# Substitutions in a nanobody against a YCII-related protein

The target is a YCII-related domain-containing protein from Hyphomicrobiales.

Target sequence: MITYFVVQSFTLGSRGAFIADDPVPATGAEHARRLAEKLAANKAGVIAFSRSGDQATGEFEDATVLFISGDLPTEVEEAIAA

Starting nanobody, numbered sequentially: EVQLVESGGGLVQPGGSLRLSCAASGRTLILGTMGWFRQAPGQEREFVALINLILGTTDYSDSAKGRFTISRDNAKNTVYLQMNSLKPEDTGVYFCAADNAFRSGFDYWGQGTQVTVSS

Predicted starting complex, target first:
């Protein structure tokens, strides 16, 4: 079992469509939150999350949301809704 | 909407090589894992290789280890399967698959590309 932490940010393109930036791995939940807060100042939206799974099989559980700021694409909002 | 498009399949002699490509469309699409599966006639679909697009880690089936390499293009949302030392038993339809970064389960599948290893 391995848990990894990610910060995903989004930039608005010239026509207002979201563009996903490259995801940034983090070392833990607190690091992910701090990085996301930093990015939020300059990004349209930011989400920090973790995933836990089996690296040997590549099977990972649904993401656990750690932090959200700003606006996210609709498909992302739908994917994280419970 | 997510579309996966495979290419690079074909006919090759035993011992030969092929490079498969899988391009995913979508600027807002966030993929977590991409991988390759294959299916020979009369067989269940089997895992070949995967890559975690966030960690960069890879995993291979026993039959693929040492011969196949999965990699990712810096242009992102494109993965490759380099297949070397191909054997007739590698013959089958190779499918690209992906999940999104937030939900488990390979929900996105390509149409498949035929690989035939025969003299």
């Amino acid at each position: 079992m391995i848990t990894y932490f990610v910060v995903q940010s989004f930039t608005l393109g010239s026509r207002g469509a979201f563009i996903a930036d490259d995801p940034v791995p983090a070392t833990g939940a607190e690091h992910a939150r701090r990085l996301a807060e930093k990015l939020a100042a300059n990004k349209a939206g930011v989400i920090a999350f973790s995933r836990s799974g089996d690296q040997a099989t590549g099977e990972f559980e649904d993401a656990t949301v750690l932090f959200i700021s700003g606006d996210l694409p609709t498909e992302v909002e739908e994917a994280i809704a419970a | 909407e997510v579309q996966l498009v495979e290419s690079g399949g074909g006919l090759v002699q035993p011992g030969g090589s092929l490079r498969l490509s899988c391009a995913a469309s979508g600027r807002t699409l966030i993929l977590g894992t991409m991988g390759w599966f294959r299916q020979a006639p009369g067989q269940e679909r089997e895992f070949v290789a995967l890559i975690n697009l966030i960690l960069g880690t890879t995993d291979y089936s026993d039959s693929a280890k040492g011969r196949f390499t999965i990699s990712r293009d810096n242009a992102k949302n494109t993965v490759y399967l380099q297949m070397n030392s191909l054997k007739p038993e590698d013959t089958g339809v190779y499918f690209c698959a992906a999940d999104n970064a937030f939900r488990s389960g390979f929900d996105y599948w390509g149409q498949g590309t035929q690989v035939t290893v025969s003299s």

All structures and binding effects here are model predictions, not experimental findings.

## L29Y/L55I

The binder's Leu29, in CDR1, makes no steady contact, while Leu55, in CDR2, rests on target Tyr4. What do tyrosine and isoleucine do here?

Result: Computed binding goes up, and this mutant becomes the incumbent. Tyr29 lies against target Phe10, Ala20, Pro73 and Val76 and hydrogen-bonds to Glu75, which also gains a salt bridge from binder Arg27. Ile55 keeps Tyr4, so the ring covering a nonpolar patch is the likelier contributor.

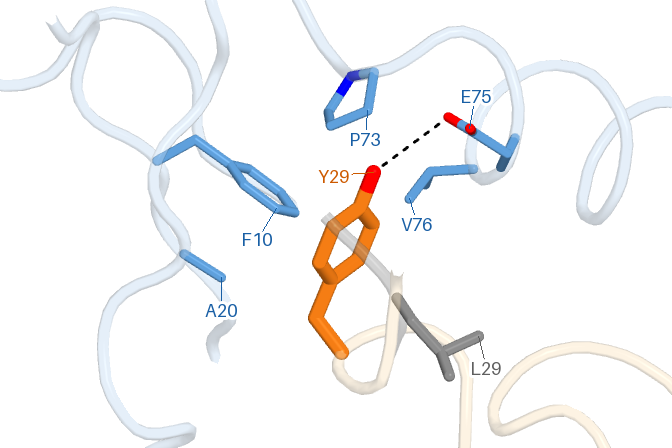
L29Y near Phe10, Ala20, Pro73 and Glu75, with the old side chain gray, the new one orange and target residues blue. Only one of the repeated predictions is pictured each time, with dashes for its possible hydrogen bonds; the text follows the consensus of the predictions, so the two can differ.

## N52Q/I54D

In CDR2, Asn52 hydrogen-bonds to target Tyr4, and Ile54 touches Tyr4, Val6 and Pro23. How do a longer amide and an acid compare?

Result: The mutant is predicted to bind worse. Both new residues hydrogen-bond to Tyr4, but the Pro23 contact and binder Arg27's salt bridge disappear. A charge probably suits this nonpolar surface poorly.

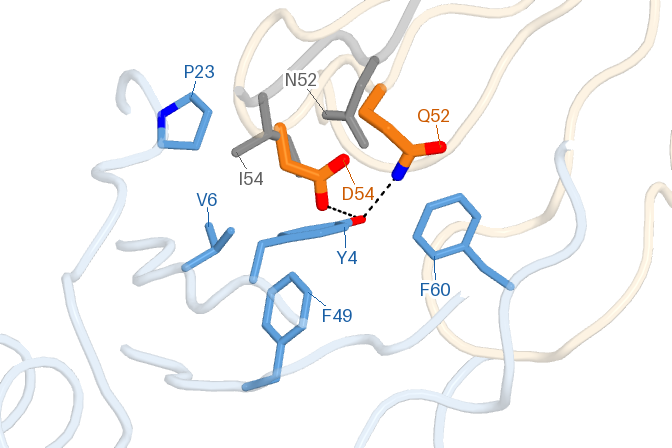
N52Q and I54D beside target Tyr4, Val6, Pro23 and Phe60.

## I55Y/D59V/A101M/S104H

Binder Ile55 touches target Tyr4, and Asp59 touches Gln55. In CDR3, Ala101 and Ser104 make backbone hydrogen bonds to target Arg51 and Asp62, respectively. What does added bulk bring?

Result: Computed binding is essentially unchanged, so the incumbent stays. Tyr55 reaches target Pro25, Val59 meets Ala56 and Thr57, Met101 contacts Gln8 and Phe49, and His104 bonds to Phe60's backbone. Binder Ile30 loses contacts, perhaps offsetting these gains.

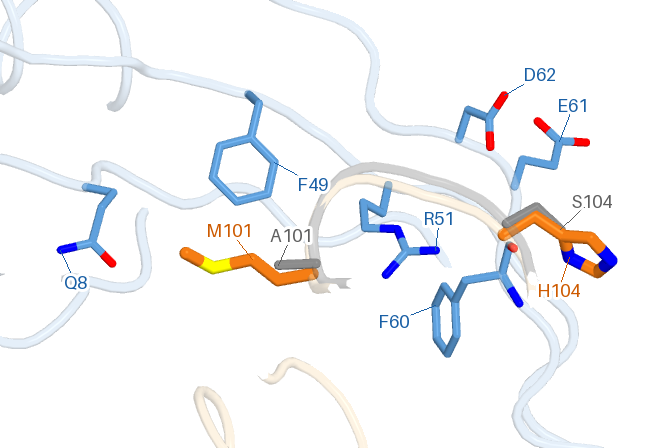
A101M and S104H with target Gln8, Phe49, Phe60 and Asp62.

## A101M/F102L

Next to Ala101, binder Phe102 sits among target Ile47, Phe49, Ala63, Val76, Ala79 and Ile80. What happens when one residue grows and its neighbor shrinks?

Result: The calculation favors this mutant, the new incumbent. Met101 adds target Gln8 and Phe49, while Leu102 retains the hydrophobic pocket apart from Ile80, along with a backbone bond to Ala63. Since A101M also appeared in the previous, neutral mutant, the benefit may depend on the pairing.

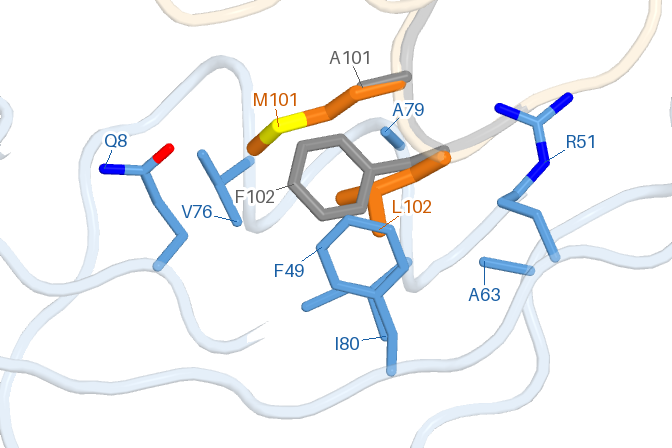
A101M and F102L among target Gln8, Phe49, Val76 and Ile80.

## Y29G/L102R

Binder Tyr29 covers the target's Phe10 patch, and Leu102 occupies the pocket by Phe49. Can glycine and arginine stand in?

Result: Computed binding falls sharply, and no reliable pose emerges. Glycine removes the ring and arginine brings charge to a hydrophobic site; either could be responsible.

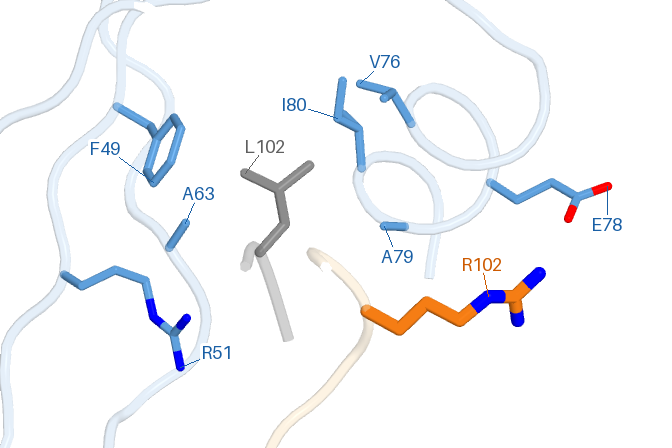
L102R overlaid on the incumbent's pose, near target Phe49, Ala63 and Val76.

## R27H/T33L/S104A/F106D

Binder Arg27 pairs with target Glu75, and Ser104 contacts Glu61 and Asp62. Thr33 and Phe106 only graze target Phe60 and Gly58, respectively. How does this set fare?

Result: These substitutions are expected to hurt. Leu33 gains packing and Ala104 keeps serine's contacts, but His27 offers only a hydrogen bond in place of the salt bridge, and Asp106 has no steady partner. The lost charge pair may contribute.

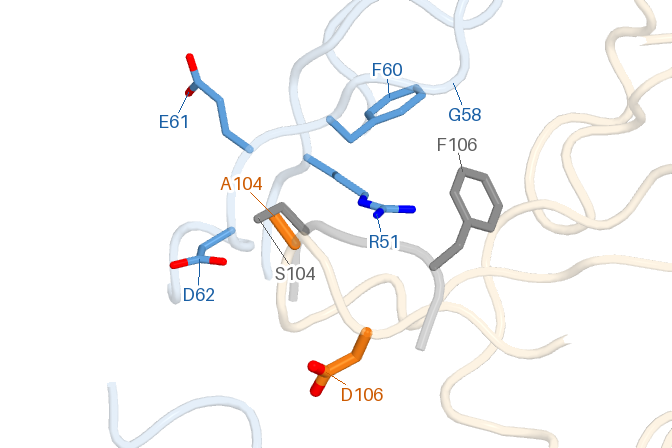
S104A and F106D near target Gly58, Glu61 and Asp62.

## Y29F/I30Y/I54E/L102E

Binder Tyr29 and Ile30 both touch target Glu75, Ile54 meets Val6 and Pro23, and Leu102 fills its pocket. What follows from aromatics in CDR1 and glutamates at the other sites?

Result: The mutant is strongly disfavored by the calculation, with no dependable pose. Burying acids against nonpolar surfaces is the likeliest cost, so Phe29 cannot be judged separately.

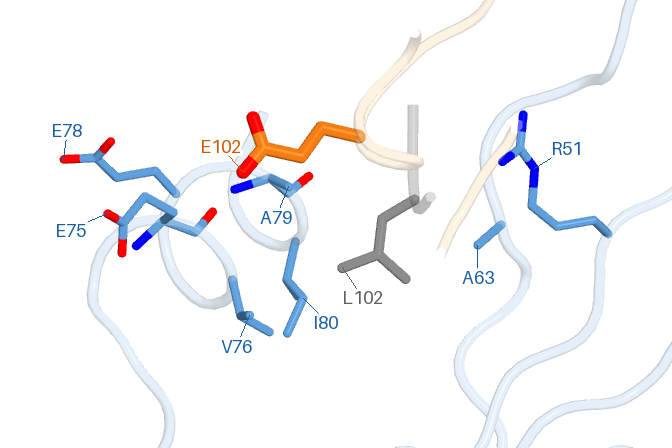
L102E overlaid on the incumbent's pose, near target Ala63, Val76 and Ala79.

## Y29V/I55F/N100D/R103L

Binder Tyr29 covers target Phe10, and Ile55 touches Tyr4 and Pro25. Asn100 bonds through backbone to target Arg51, and Arg103 forms a salt bridge with Asp62. What if all of them change?

Result: Predicted binding is far worse, and the model cannot place the binder confidently. Losing both the tyrosine ring and the salt bridge is a plausible explanation.

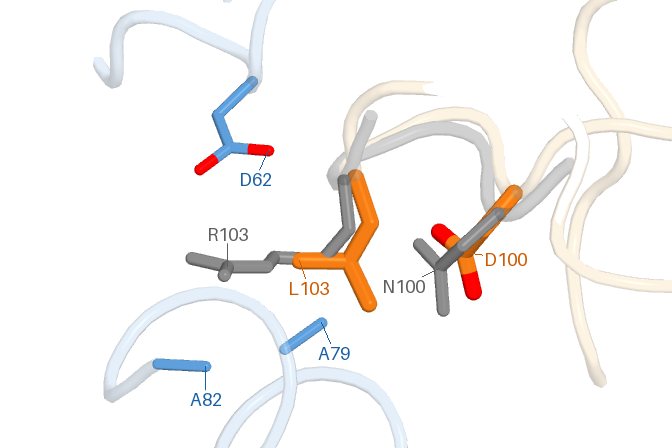
N100D and R103L with target Asp62, Ala79 and Ala82.

## L102S/R103W

Binder Leu102 sits in the pocket, while Arg103 reaches target Asp62, Ala79 and Ala82. Does it matter which position carries the hydrophobic bulk?

Result: Computed binding drops steeply, leaving the pose uncertain even with Tyr29 intact. Serine probably underfills the pocket, and tryptophan cannot supply arginine's charge.

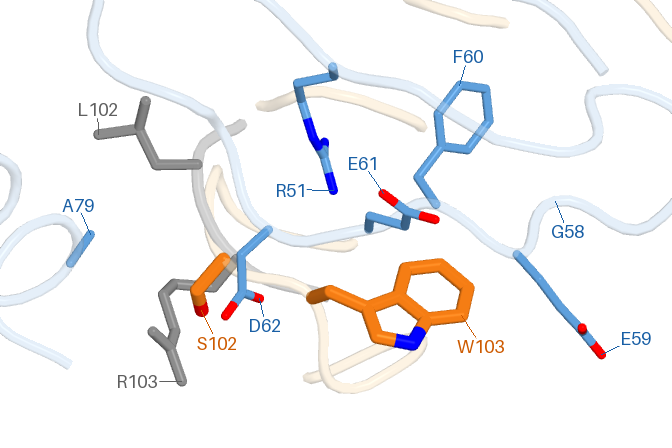
L102S and R103W near target Arg51, Asp62 and Ala79.

## D59E/R103Y

Binder Asp59 touches target Gln55, and Arg103 pairs with Asp62 and bonds to Ala82's backbone. How do glutamate and tyrosine compare?

Result: The calculation disfavors the mutant. Glu59 keeps Gln55, but Tyr103 touches only Ala79, which points to arginine's lost polar interactions as the likely cause.

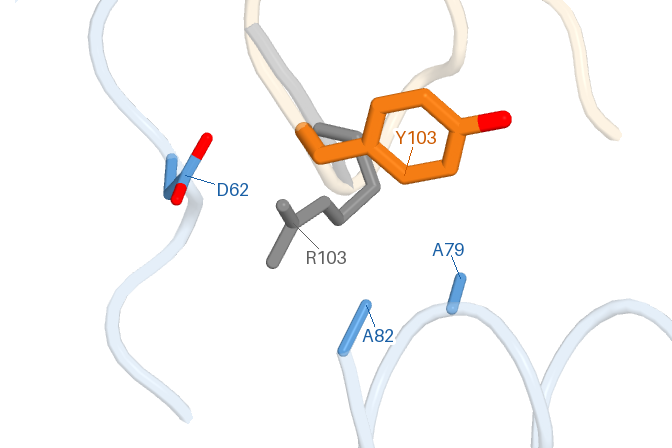
R103Y beside target Asp62, Ala79 and Ala82.

## I30L/F106Y

Binder Ile30 rests on target Glu75 and Val76, while Phe106 skims Gly58. Do conservative substitutions register?

Result: Computed binding holds about level, and the incumbent remains. Tyr106 hydrogen-bonds to Gly58's backbone while Leu30 loses Val76, small changes that may cancel.

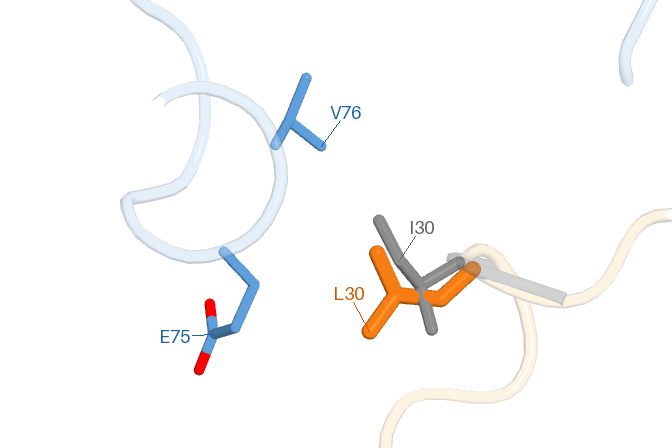
I30L next to target Glu75 and Val76.

## Y29S/I54P/M101P/D107A

Binder Tyr29 covers target Phe10, Ile54 touches Val6 and Pro23, and Met101 contacts Gln8 and Phe49. Asp107 has no steady partner. What do smaller residues, including prolines, do?

Result: This combination is expected to hurt badly. Ser29 hardly reaches the target, and binder Arg27 loses its salt bridge. Pro54 gives up target Pro23, Pro101 gives up Gln8, and Ala107 stays unengaged. The uncovered Phe10 patch probably matters, though prolines may also strain the loops.

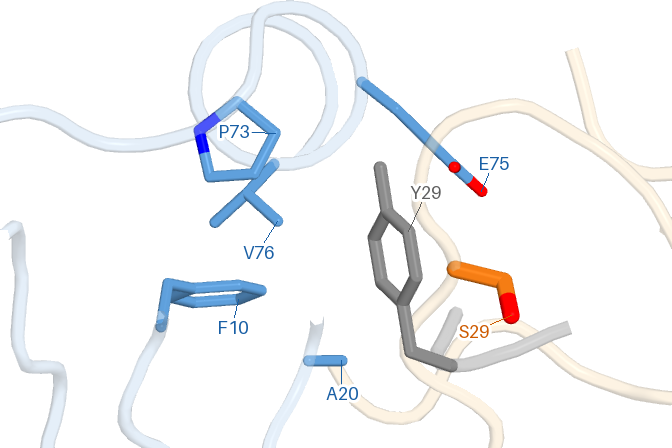
Y29S with target Phe10, Ala20, Pro73 and Glu75.

## T33I/M34V/I54L/N100H

Binder Thr33 brushes target Phe60, and Met34 makes no steady contact. Ile54 touches target Val6 and Pro23, and Asn100 bonds to Arg51. Where does this set lead?

Result: The mutant is predicted to bind better and takes over as the incumbent. Ile33 settles against target Phe60, Leu54 extends to Phe49, and His100 touches Ala79 and bonds to Glu75's backbone. Val34 stays out of contact, and binder Arg103 picks up a backbone bond to Arg51. Fuller nonpolar packing may explain the gain, but no substitution is isolated.

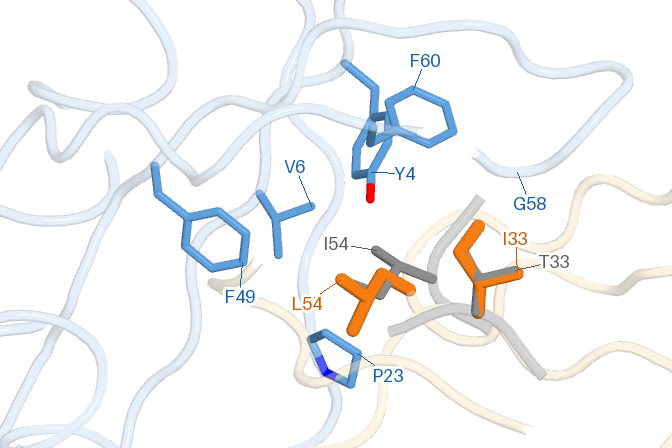
T33I and I54L among target Val6, Pro23, Phe49 and Phe60.

## Y29A/L102R

Binder Tyr29 still covers target Phe10, and Leu102 still adjoins Ile47 and Phe49. How does the revised interface respond to alanine and arginine?

Result: The calculation strongly disfavors them and finds no trustworthy pose. As with Y29G/L102R, an exposed patch and a buried charge are both suspects.

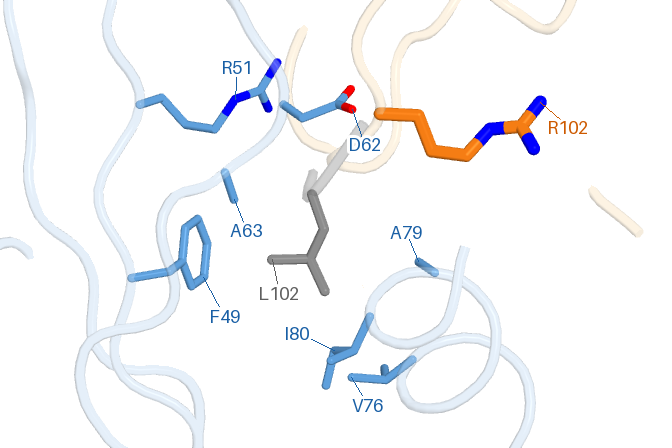
L102R overlaid on the incumbent's pose, near target Phe49, Ala63 and Ala79.

## Y29S/H100R/M101F/R103I

Binder Tyr29 lies on target Phe10, His100 on Ala79 and Met101 on Phe49, while Arg103 pairs with Asp62. What if the ring and the charge move to other positions?

Result: Computed binding goes down a long way, with no convincing pose. Arg100 and Phe101 apparently cannot replace Tyr29 and Arg103, and may be harmful themselves.

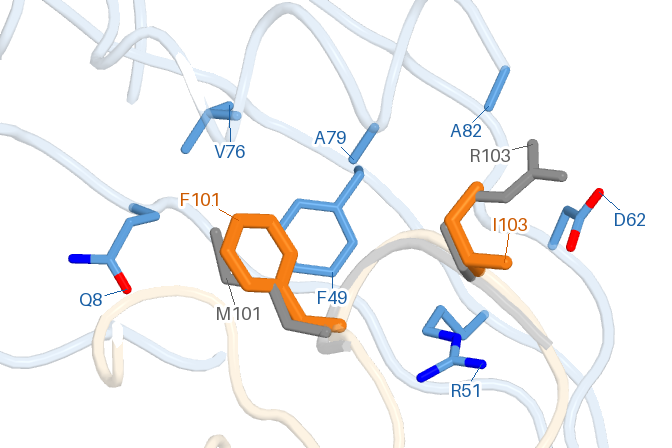
M101F and R103I near target Phe49, Asp62 and Ala79.

## I55T/D59L

Binder Ile55 contacts target Tyr4 and Pro25, and Asp59 touches Ala56. What happens when the first turns polar and the second nonpolar?

Result: The mutant is predicted to bind worse. Thr55 loses Pro25 and Leu59 shifts to target Gln55. Reduced nonpolar coverage may be the cause, although contacts gained elsewhere leave this uncertain.

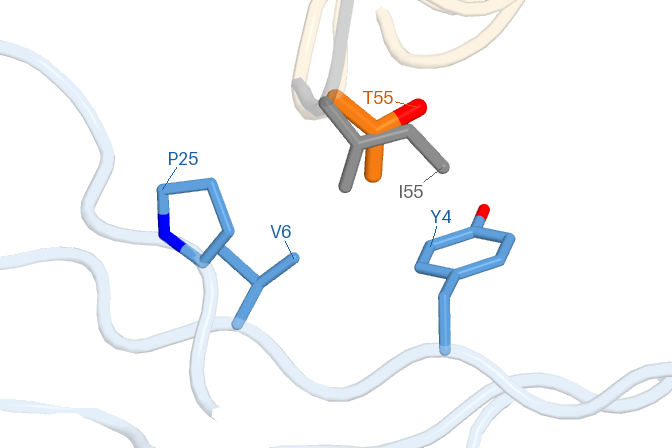
I55T beside target Tyr4, Val6 and Pro25.

## The final design and the target's preferences

The best design carries L29Y/T33I/M34V/I54L/L55I/N100H/A101M/F102L. It has a confidently modelled interface and is predicted to bind far better than the start.

Final sequence: EVQLVESGGGLVQPGGSLRLSCAASGRTYILGIVGWFRQAPGQEREFVALINLLIGTTDYSDSAKGRFTISRDNAKNTVYLQMNSLKPEDTGVYFCAADHMLRSGFDYWGQGTQVTVSS

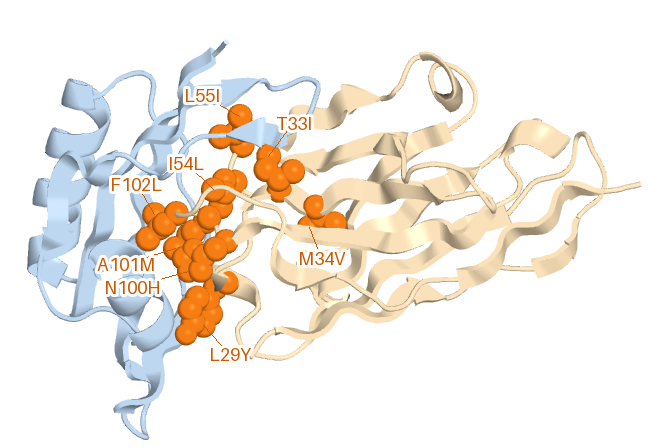
The final complex, with the target pale blue, the binder pale orange and side chains that differ from the start as orange spheres.

The predictions favor tyrosine at binder position 29, over target Phe10, Ala20 and Pro73, and a hydrophobic residue such as leucine at 102, in the pocket lined by Ile47, Phe49, Ala63 and Ala79. Nonpolar side chains also suit binder positions 33, 54, 55 and 101, covering target Phe60, Val6, Tyr4 and Phe49, respectively.

Around this core, the favored design pairs binder Arg27, Asp99 and Arg103 with target Glu75, Arg51 and Asp62, respectively, and places His100 against the target's helix. Although these lessons come from combined substitutions, the predictions argue against shrinking Tyr29, placing charge at 54 or 102, making 102 small and polar, or giving up Arg103.